Shaping a nanobody against the regulatory protein RecX

A tyrosine in a loop of the bacterial regulatory protein RecX is the landmark of this binding site. On one side of it lies a helix presenting a small alanine and glycine. On the other lie a cluster of acidic residues and a helix with a nonpolar patch.

The target sequence is: MRDLALAYAGRYATTAAKLKHYLQRKIRERGWANDDEPQVDGLIARFVELGYIDDEAFAEMRQRELLRRGYGARRVEQALHHAGVDSDRIDLPPPSESETRSAALAFARRRRLGPFGAEPPDPRTREKQLAALVRAGHDFEAARAMVDARSEEEAEEWAFGDGE

The starting nanobody is: QVQLVESGGGVVQPGRSLRLSCAASGFDFPPFMEGWYRQAPGKQRELVAYIFLYSSKTRYADSVKGRFTISRDNSKNTMYLQMNSLKPEDTAVYYCARSFGYGIFNAYWGQGTQVTVSS

Predicted complex (target, then binder):
């Protein structure tokens, strides 16, 4: 069991919850005795103690990566929850307003939304573009700020402001 | 060629201090995280401390909290570990690590420096 856990942790960016789920599945697949299940929690606790598993480090990396890709705070929260990270047990503040605004701008640039497209969006295209930003985890206010901006400069000015 | 070079190890009496340094060279961009790990004879390599370069947050193993301090000088591309109130159980080879992703398994490692705490 220890060798499986080391191989998994060495191959994948992972959390305590993901490793536990993996090991529990392997116990069922390989038909190990029921006595092995209590040992999973002890092994995970040992890996946390040794620093082989660190949910806070995982969350820091994941949040930074998602924001750089242009995802908003709601999408970051969903990703951490899916990975089994308990936000109450780690010291990771949510993305700042400045960080989320910069992410919305990055998303709009990458997807060529609003002023970043070849032409101003017609009403139907506008609704699709707003929905794309909301699905990416941004507030409706940020989505409107990006899509309805009259120019690239106006969108950038909104994103770099302090957020009133 | 990328390198991590530890220095500052040695033999000291209990209660004394040491400062370890880790100088990095040959890297094109800053890491996501840097840290110190240690390995005592017959034991597994374990976390001592790490620092996230983006947030500057630090994490310490419970066994060293309040005694050890990790820090970084970005201008010199060098990480430090100040070790105060050293105990015999701190005896180990200390490794610095630099990671551009999550965790220690995808990190670059130095060769290690020996710290021995004995009377």
């Amino acid at each position: 069991m220890r060798d499986l856990a080391l191989a998994y942790a060495g191959r994948y960016a992972t959390t305590a919850a993901k490793l536990k789920h993996y090991l529990q599945r392997k116990i069922r697949e390989r038909g190990w005795a029921n006595d092995d299940e209590p040992q999973v929690d002890g092994l995970i606790a040992r890996f946390v103690e040794l620093g082989y598993i660190d949910d806070e480090a995982f969350a820091e990396m994941r949040q930074r990566e998602l924001l750089r890709r242009g995802y908003g705070a709601r999408r970051v929260e969903q990703a951490l929850h899916h990975a089994g990270v308990d936000s109450d047990r780690i010291d990771l503040p949510p993305p700042s307003e400045s960080e989320t605004r910069s992410a919305a701008l990055a998303f709009a640039r990458r997807r060529r939304l609003g002023p970043f497209g070849a032409e101003p969006p017609d009403p139907r295209t506008r609704e699709k573009q707003l929905a794309a930003l909301v699905r990416a985890g941004h507030d409706f206010e940020a989505a409107r700020a990006m899509v309805d901006a009259r120019s690239e400069e106006e969108a950038e000015e909104w994103a770099f402001g302090d957020g009133e | 060629q990328v390198q991590l070079v530890e220095s500052g190890g040695g033999v000291v009496q209990p209660g004394r201090s040491l400062r370890l340094s880790c100088a990095a060279s040959g890297f094109d961009f800053p890491p996501f995280m840097e840290g110190w790990y240690r390995q005592a004879p017959g034991k597994q390599r374990e976390l001592v401390a790490y620092i996230f370069l983006y947030s500057s947050k630090t994490r310490y193993a419970d066994s060293v909290k309040g005694r050890f301090t990790i820090s970084r000088d970005n201008s010199k591309n060098t990480m430090y570990l100040q070790m105060n109130s050293l105990k015999p159980e701190d005896t180990a080879v200390y490794y610095c690590a630099r990671s551009f992703g999550y965790g220690i398994f995808n990190a670059y490692w130095g060769q290690g420096t020996q710290v021995t705490v004995s009377s």

All structures and rankings here are computed predictions, with no measurement of binding behind them. Residues are numbered sequentially along each chain, not by an antibody scheme.

At the start, binder I104 and F105 in CDR3 rest against that tyrosine, target Y52. CDR2 faces target D54, E56 and E60, while binder F32 in CDR1 lies on target M61 and R64. Each new design is made from, and compared with, the best so far, called the working design.

The first design carries F52P and S55L in CDR2 and ranks far lower. Binder F52 had rested on target A57 and E60, with S55 grazing E60. The variant has no reliable pose, so the cause is uncertain, though proline both removes the ring and constrains the backbone.

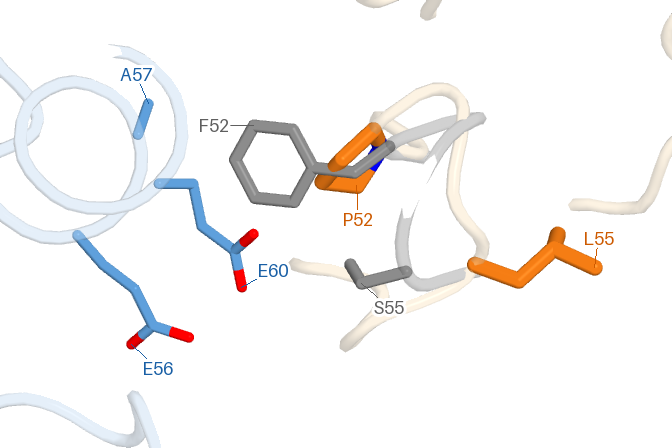
F52P and S55L laid onto the earlier pose by target E56, A57 and E60, with old side chains gray, new ones orange and target residues blue. These views use one predicted model apiece and draw its polar contacts as dashes; a bond that most other predictions lack is treated as absent in the text.

Pairing Y50F with S55Y also scores far below the start. Binder Y50 hydrogen bonds to target D54, and phenylalanine lacks the hydroxyl to do so. A bulky ring at 55 may also crowd target E60, but no dependable pose shows which matters.

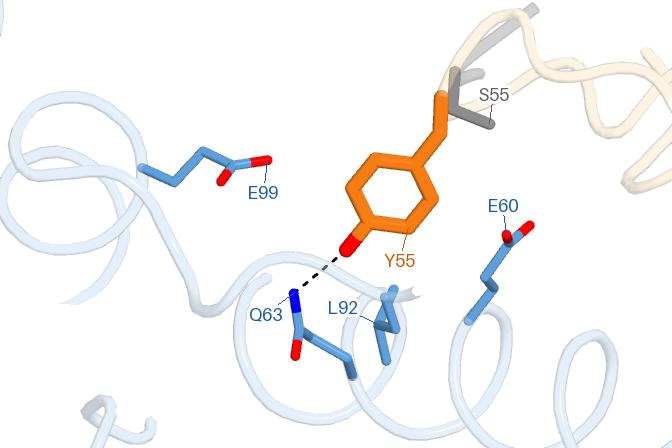
S55Y with target E60, Q63, L92 and E99.

With Y54K and I104N, the nanobody ranks far worse. Binder Y54 had lain against target R64 and hydrogen bonded to E99, and binder I104 had covered target Y52. The new placement is uncertain. Lysine may be repelled by the arginine, and asparagine offers little nonpolar surface.

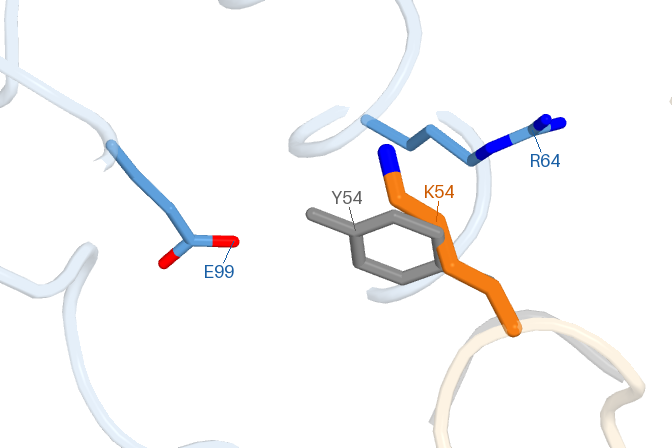
Y54K laid onto the earlier pose beside target R64 and E99.

The replacements M33L in CDR1 and F105L in CDR3 rank higher and enter the working design. Binder L33 just reaches target A57, where methionine had no lasting contact. Binder L105 stays on target Y52 but gives up the ring's contacts with A9 and G10. Framework Y37 gains a hydrogen bond to the backbone of target G51, so the nanobody may be seated better, although its Y102 loses packing on target A13 and M61.

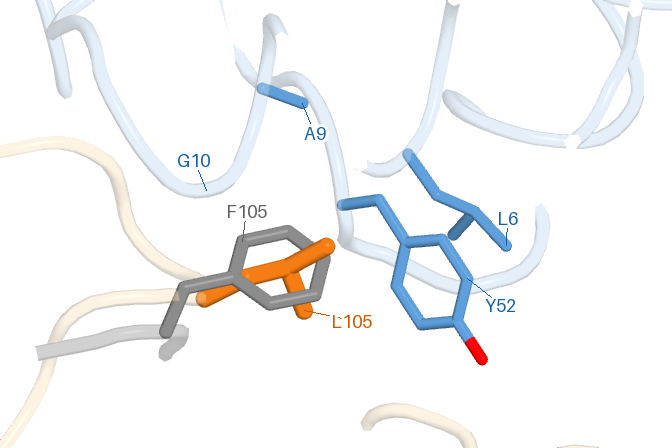
F105L with target L6, A9, G10 and Y52.

A design with L33T and R59H ranks far lower. Binder R59 had formed a salt bridge with target D54, which the shorter, mostly neutral histidine is unlikely to keep. Threonine also puts a polar group near target A57. Without a trustworthy pose, both explanations are inferences.

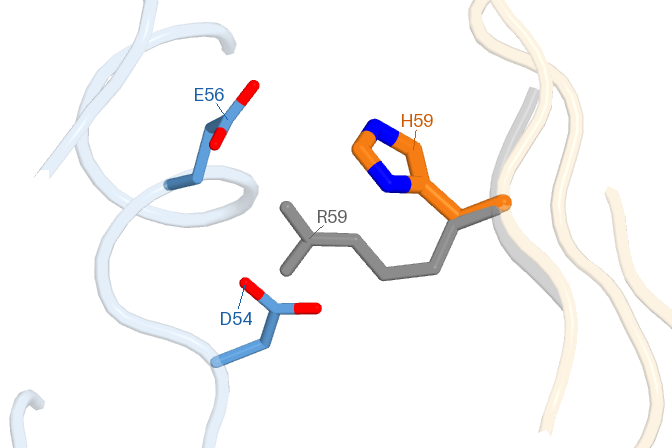
R59H laid onto the earlier pose near target D54 and E56.

Combining F52R with Y102S scores above the working design, and both are kept. Binder R52 retains the packing on target A57 and E60 and adds salt bridges to D54 and E56. In CDR3, where Y102 only brushed target A13, serine settles against target A57, F58 and M61. Framework contacts rearrange too. Matched charge, a closer fit or both could account for the gain.

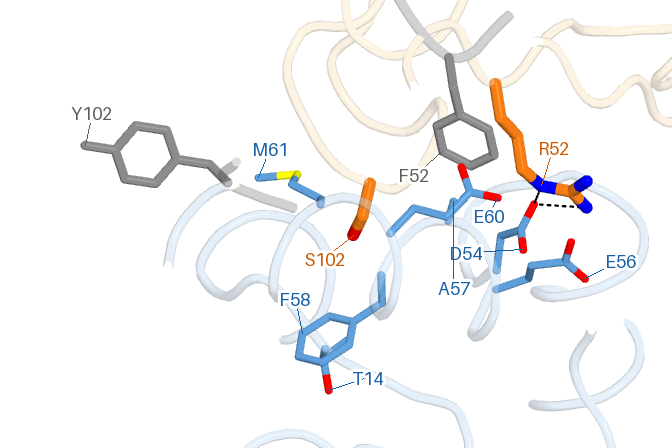
F52R and Y102S with target D54, E56, A57, F58, E60 and M61.

The single replacement I104F ranks better and is carried forward. Either residue makes a backbone hydrogen bond with target G51, but phenylalanine loses the isoleucine's packing on G51 and Y52. Elsewhere, binder R52 gains a salt bridge to target E60 as binder K57 loses one to target E56. The credit belongs to this replacement, though the contacts do not explain it.

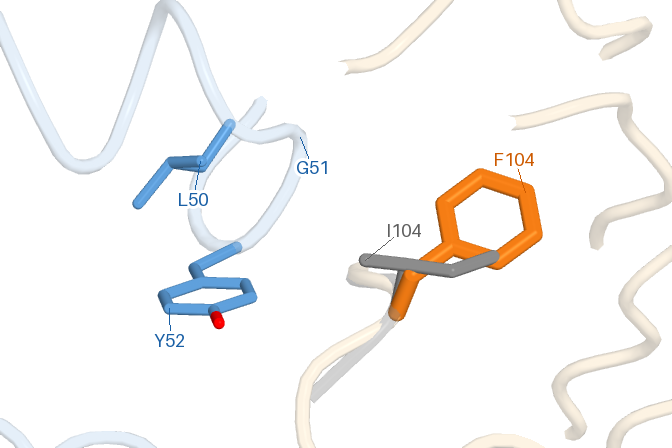
I104F with target L50, G51 and Y52.

Introducing G101L and L105F into CDR3 ranks worse. Binder position 101 only skims target M61 either way. Binder L105 by now touches target L6, A9, G10 and Y52, and phenylalanine loses A9. A rigid ring may fit this surface less well, although losing glycine could also strain the loop.

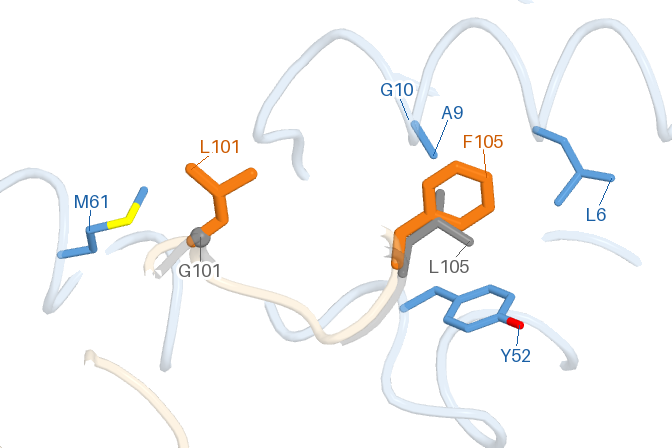
L105F and G101L with target L6, A9, G10, Y52 and M61.

The CDR2 pair R52K and R59Y scores far below the working design. Lysine keeps the salt bridges to target D54 and E56, but not the one to E60 or the arginine's packing along the helix. Binder R59 had touched target V48 and bonded to its backbone, whereas tyrosine finds no stable partner. The pose shifts, so conserving the charge at 52 does not preserve this interface.

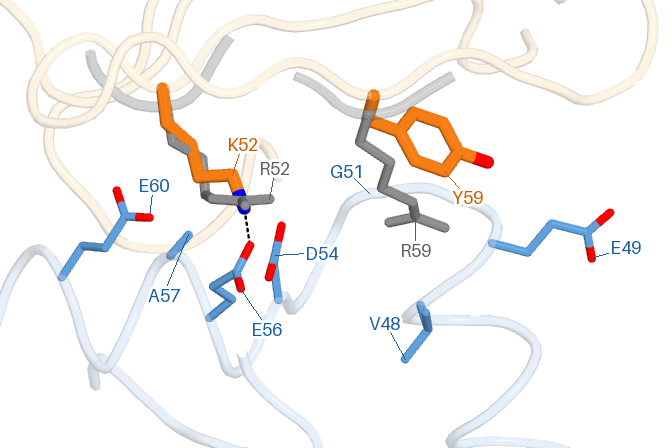
R52K and R59Y with target V48, D54, E56, A57 and E60.

F32K together with L105Y ranks lower. Binder F32 had spread across target A57, E60, M61 and R64. Lysine keeps only M61 and brings its positive charge close to R64, a likely penalty. Binder Y105 holds target A9, G10 and Y52 but loses L6.

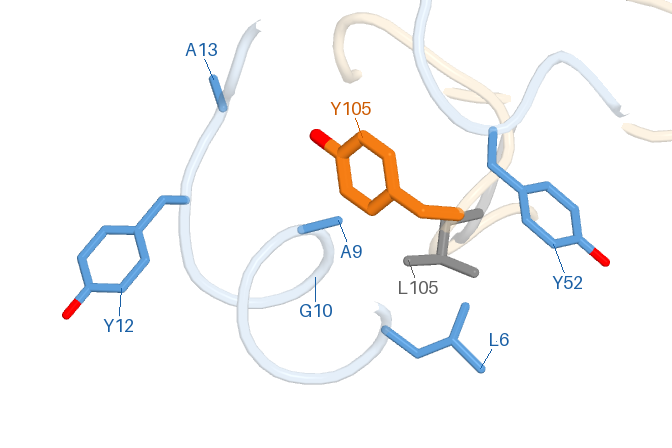
L105Y with target L6, A9, G10 and Y52.

A design bearing F100V and S102A ranks about the same, and the working design stands. Binder position 100 stays at the fringe of target M61, while A102 meets target A57, F58 and M61 just as serine does. The serine hydroxyl appears dispensable.

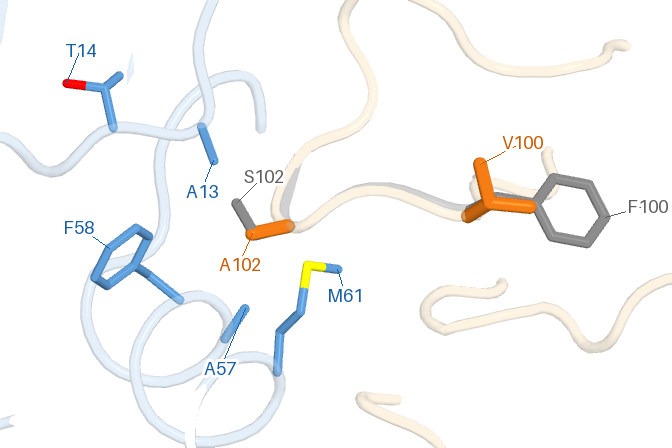
S102A and F100V with target A57, F58 and M61.

With F32L and G103Y, the design ranks far worse and cannot be placed reliably. Leucine removes the ring that covered target M61 and its neighbors. Binder G103 had lightly touched target G51 and Y52, and a tyrosine there may lack room or disturb a turn that needs glycine.

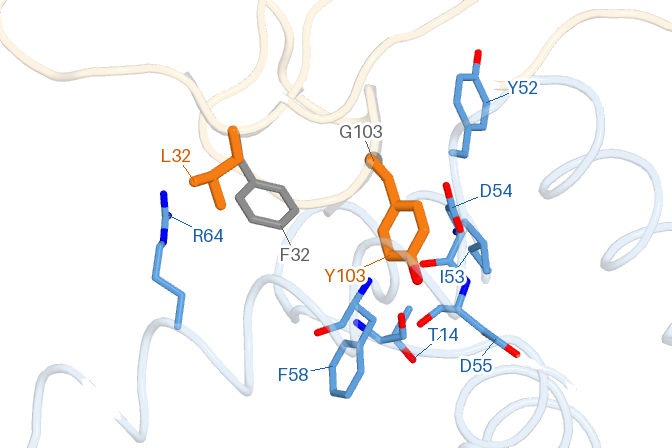
F32L and G103Y laid onto the earlier pose near target Y52, D54, F58 and R64.

F32H and L105V score about level with the working design and are not adopted. Histidine keeps only target M61, as lysine did, but is mostly uncharged. Valine loses target L6 while holding A9, G10 and Y52. New contacts, from binder L33 to target A57 and from binder S102 to the backbone of target T14, may offset the losses.

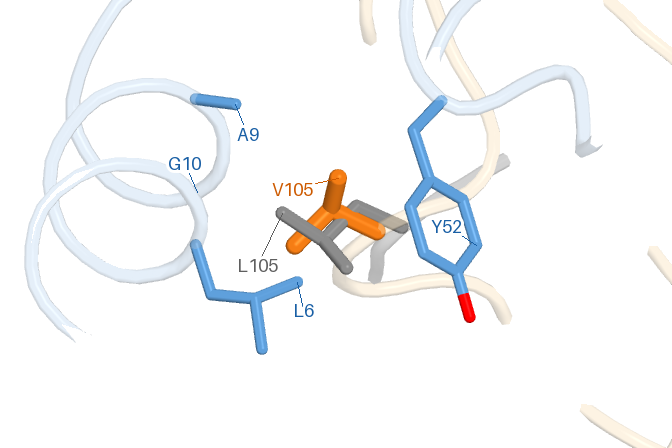
L105V with target L6, A9, G10 and Y52.

The combination of L33Y and Y54L ranks far lower. Binder Y54 had touched target E60, Q63, R64 and E99, with hydrogen bonds to Q63 and E99 that a leucine side chain cannot make. Alternatively, tyrosine at 33 may be too large beside target A57. No credible pose distinguishes the two.

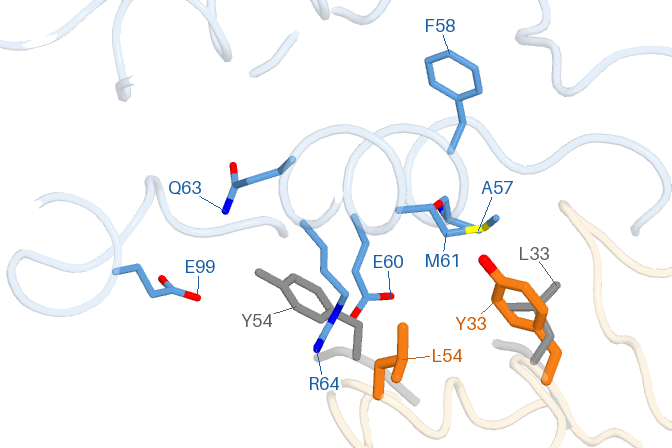
Y54L and L33Y with target A57, E60, Q63, R64 and E99.

R52F with L53V ranks higher and becomes the working design. The restored phenylalanine gives up the arginine's salt bridges and lies against target E56 and A57. Binder K57 now touches and pairs with target E56, binder L33 closes on target A57, and binder Y54 loses its hydrogen bonds. Position 53 makes no lasting contact before or after, so any effect of valine is probably indirect. In this setting, the acidic cluster does not seem to need a charge at binder position 52.

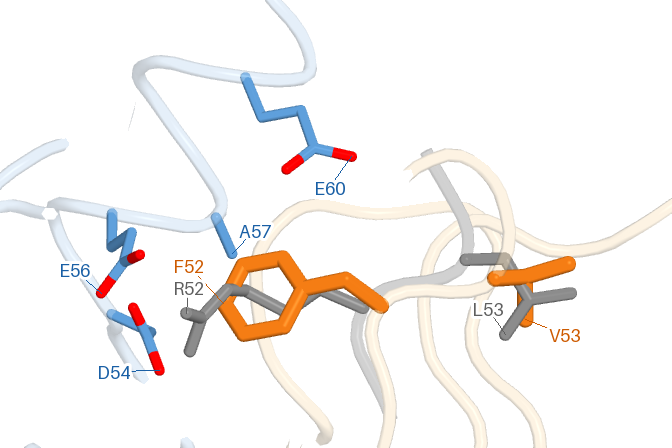
R52F and L53V with target D54, E56, A57 and E60.

Adding Y54S and S102T leaves the rank essentially unchanged, and neither is kept. Binder S54 only grazes target E60 and R64, where tyrosine had leaned on R64, and binder T102 keeps target A57, F58 and M61. The earlier drops involving Y54 may therefore reflect the incoming residues or their partner replacements more than loss of the ring.

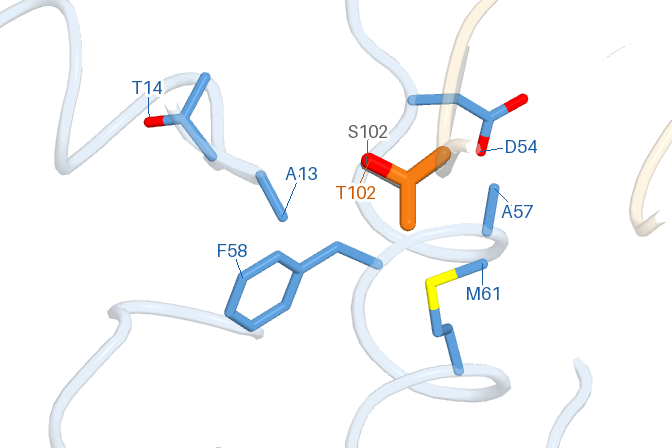
S102T with target T14, A57, F58 and M61.

The best design overall is the one produced by R52F and L53V. It ranks far above the start, has a confidently predicted interface, and differs from the start by M33L, L53V, Y102S, I104F and F105L.

Its sequence is: QVQLVESGGGVVQPGRSLRLSCAASGFDFPPFLEGWYRQAPGKQRELVAYIFVYSSKTRYADSVKGRFTISRDNSKNTMYLQMNSLKPEDTAVYYCARSFGSGFLNAYWGQGTQVTVSS

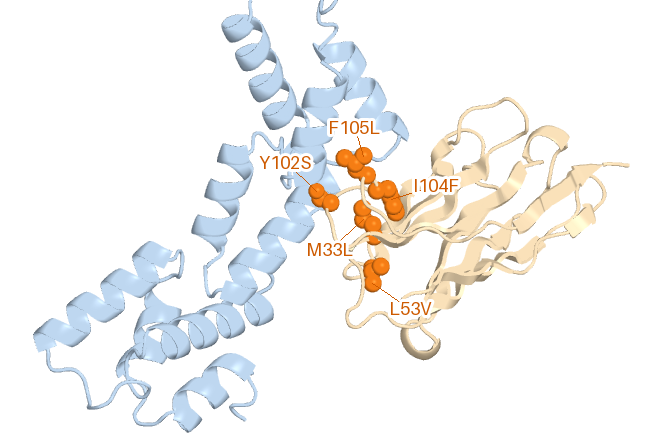
The final complex, with the target pale blue, the binder pale orange and side chains that differ from the start as orange spheres.

Around target Y52, the predictions favor phenylalanine at binder position 104, whose backbone bonds to target G51, and an aliphatic residue at 105, where leucine also reaches target L6, A9 and G10. Against target A57, F58 and M61 they favor a small residue at binder position 102, whether serine, alanine or threonine, supported by a ring at 32 and leucine at 33.

For the acidic cluster, they favor binder Y50 as a hydrogen bond donor and K57 and R59 as salt bridge partners, with phenylalanine at 52 beside valine at 53. Binder position 54 appears to tolerate serine. The replacements to avoid, each seen only alongside another change, include proline at 52, bulky residues at 33, 55 and 103, aromatic rings at 105, loss of Y50 or R59, and lysine near target R64.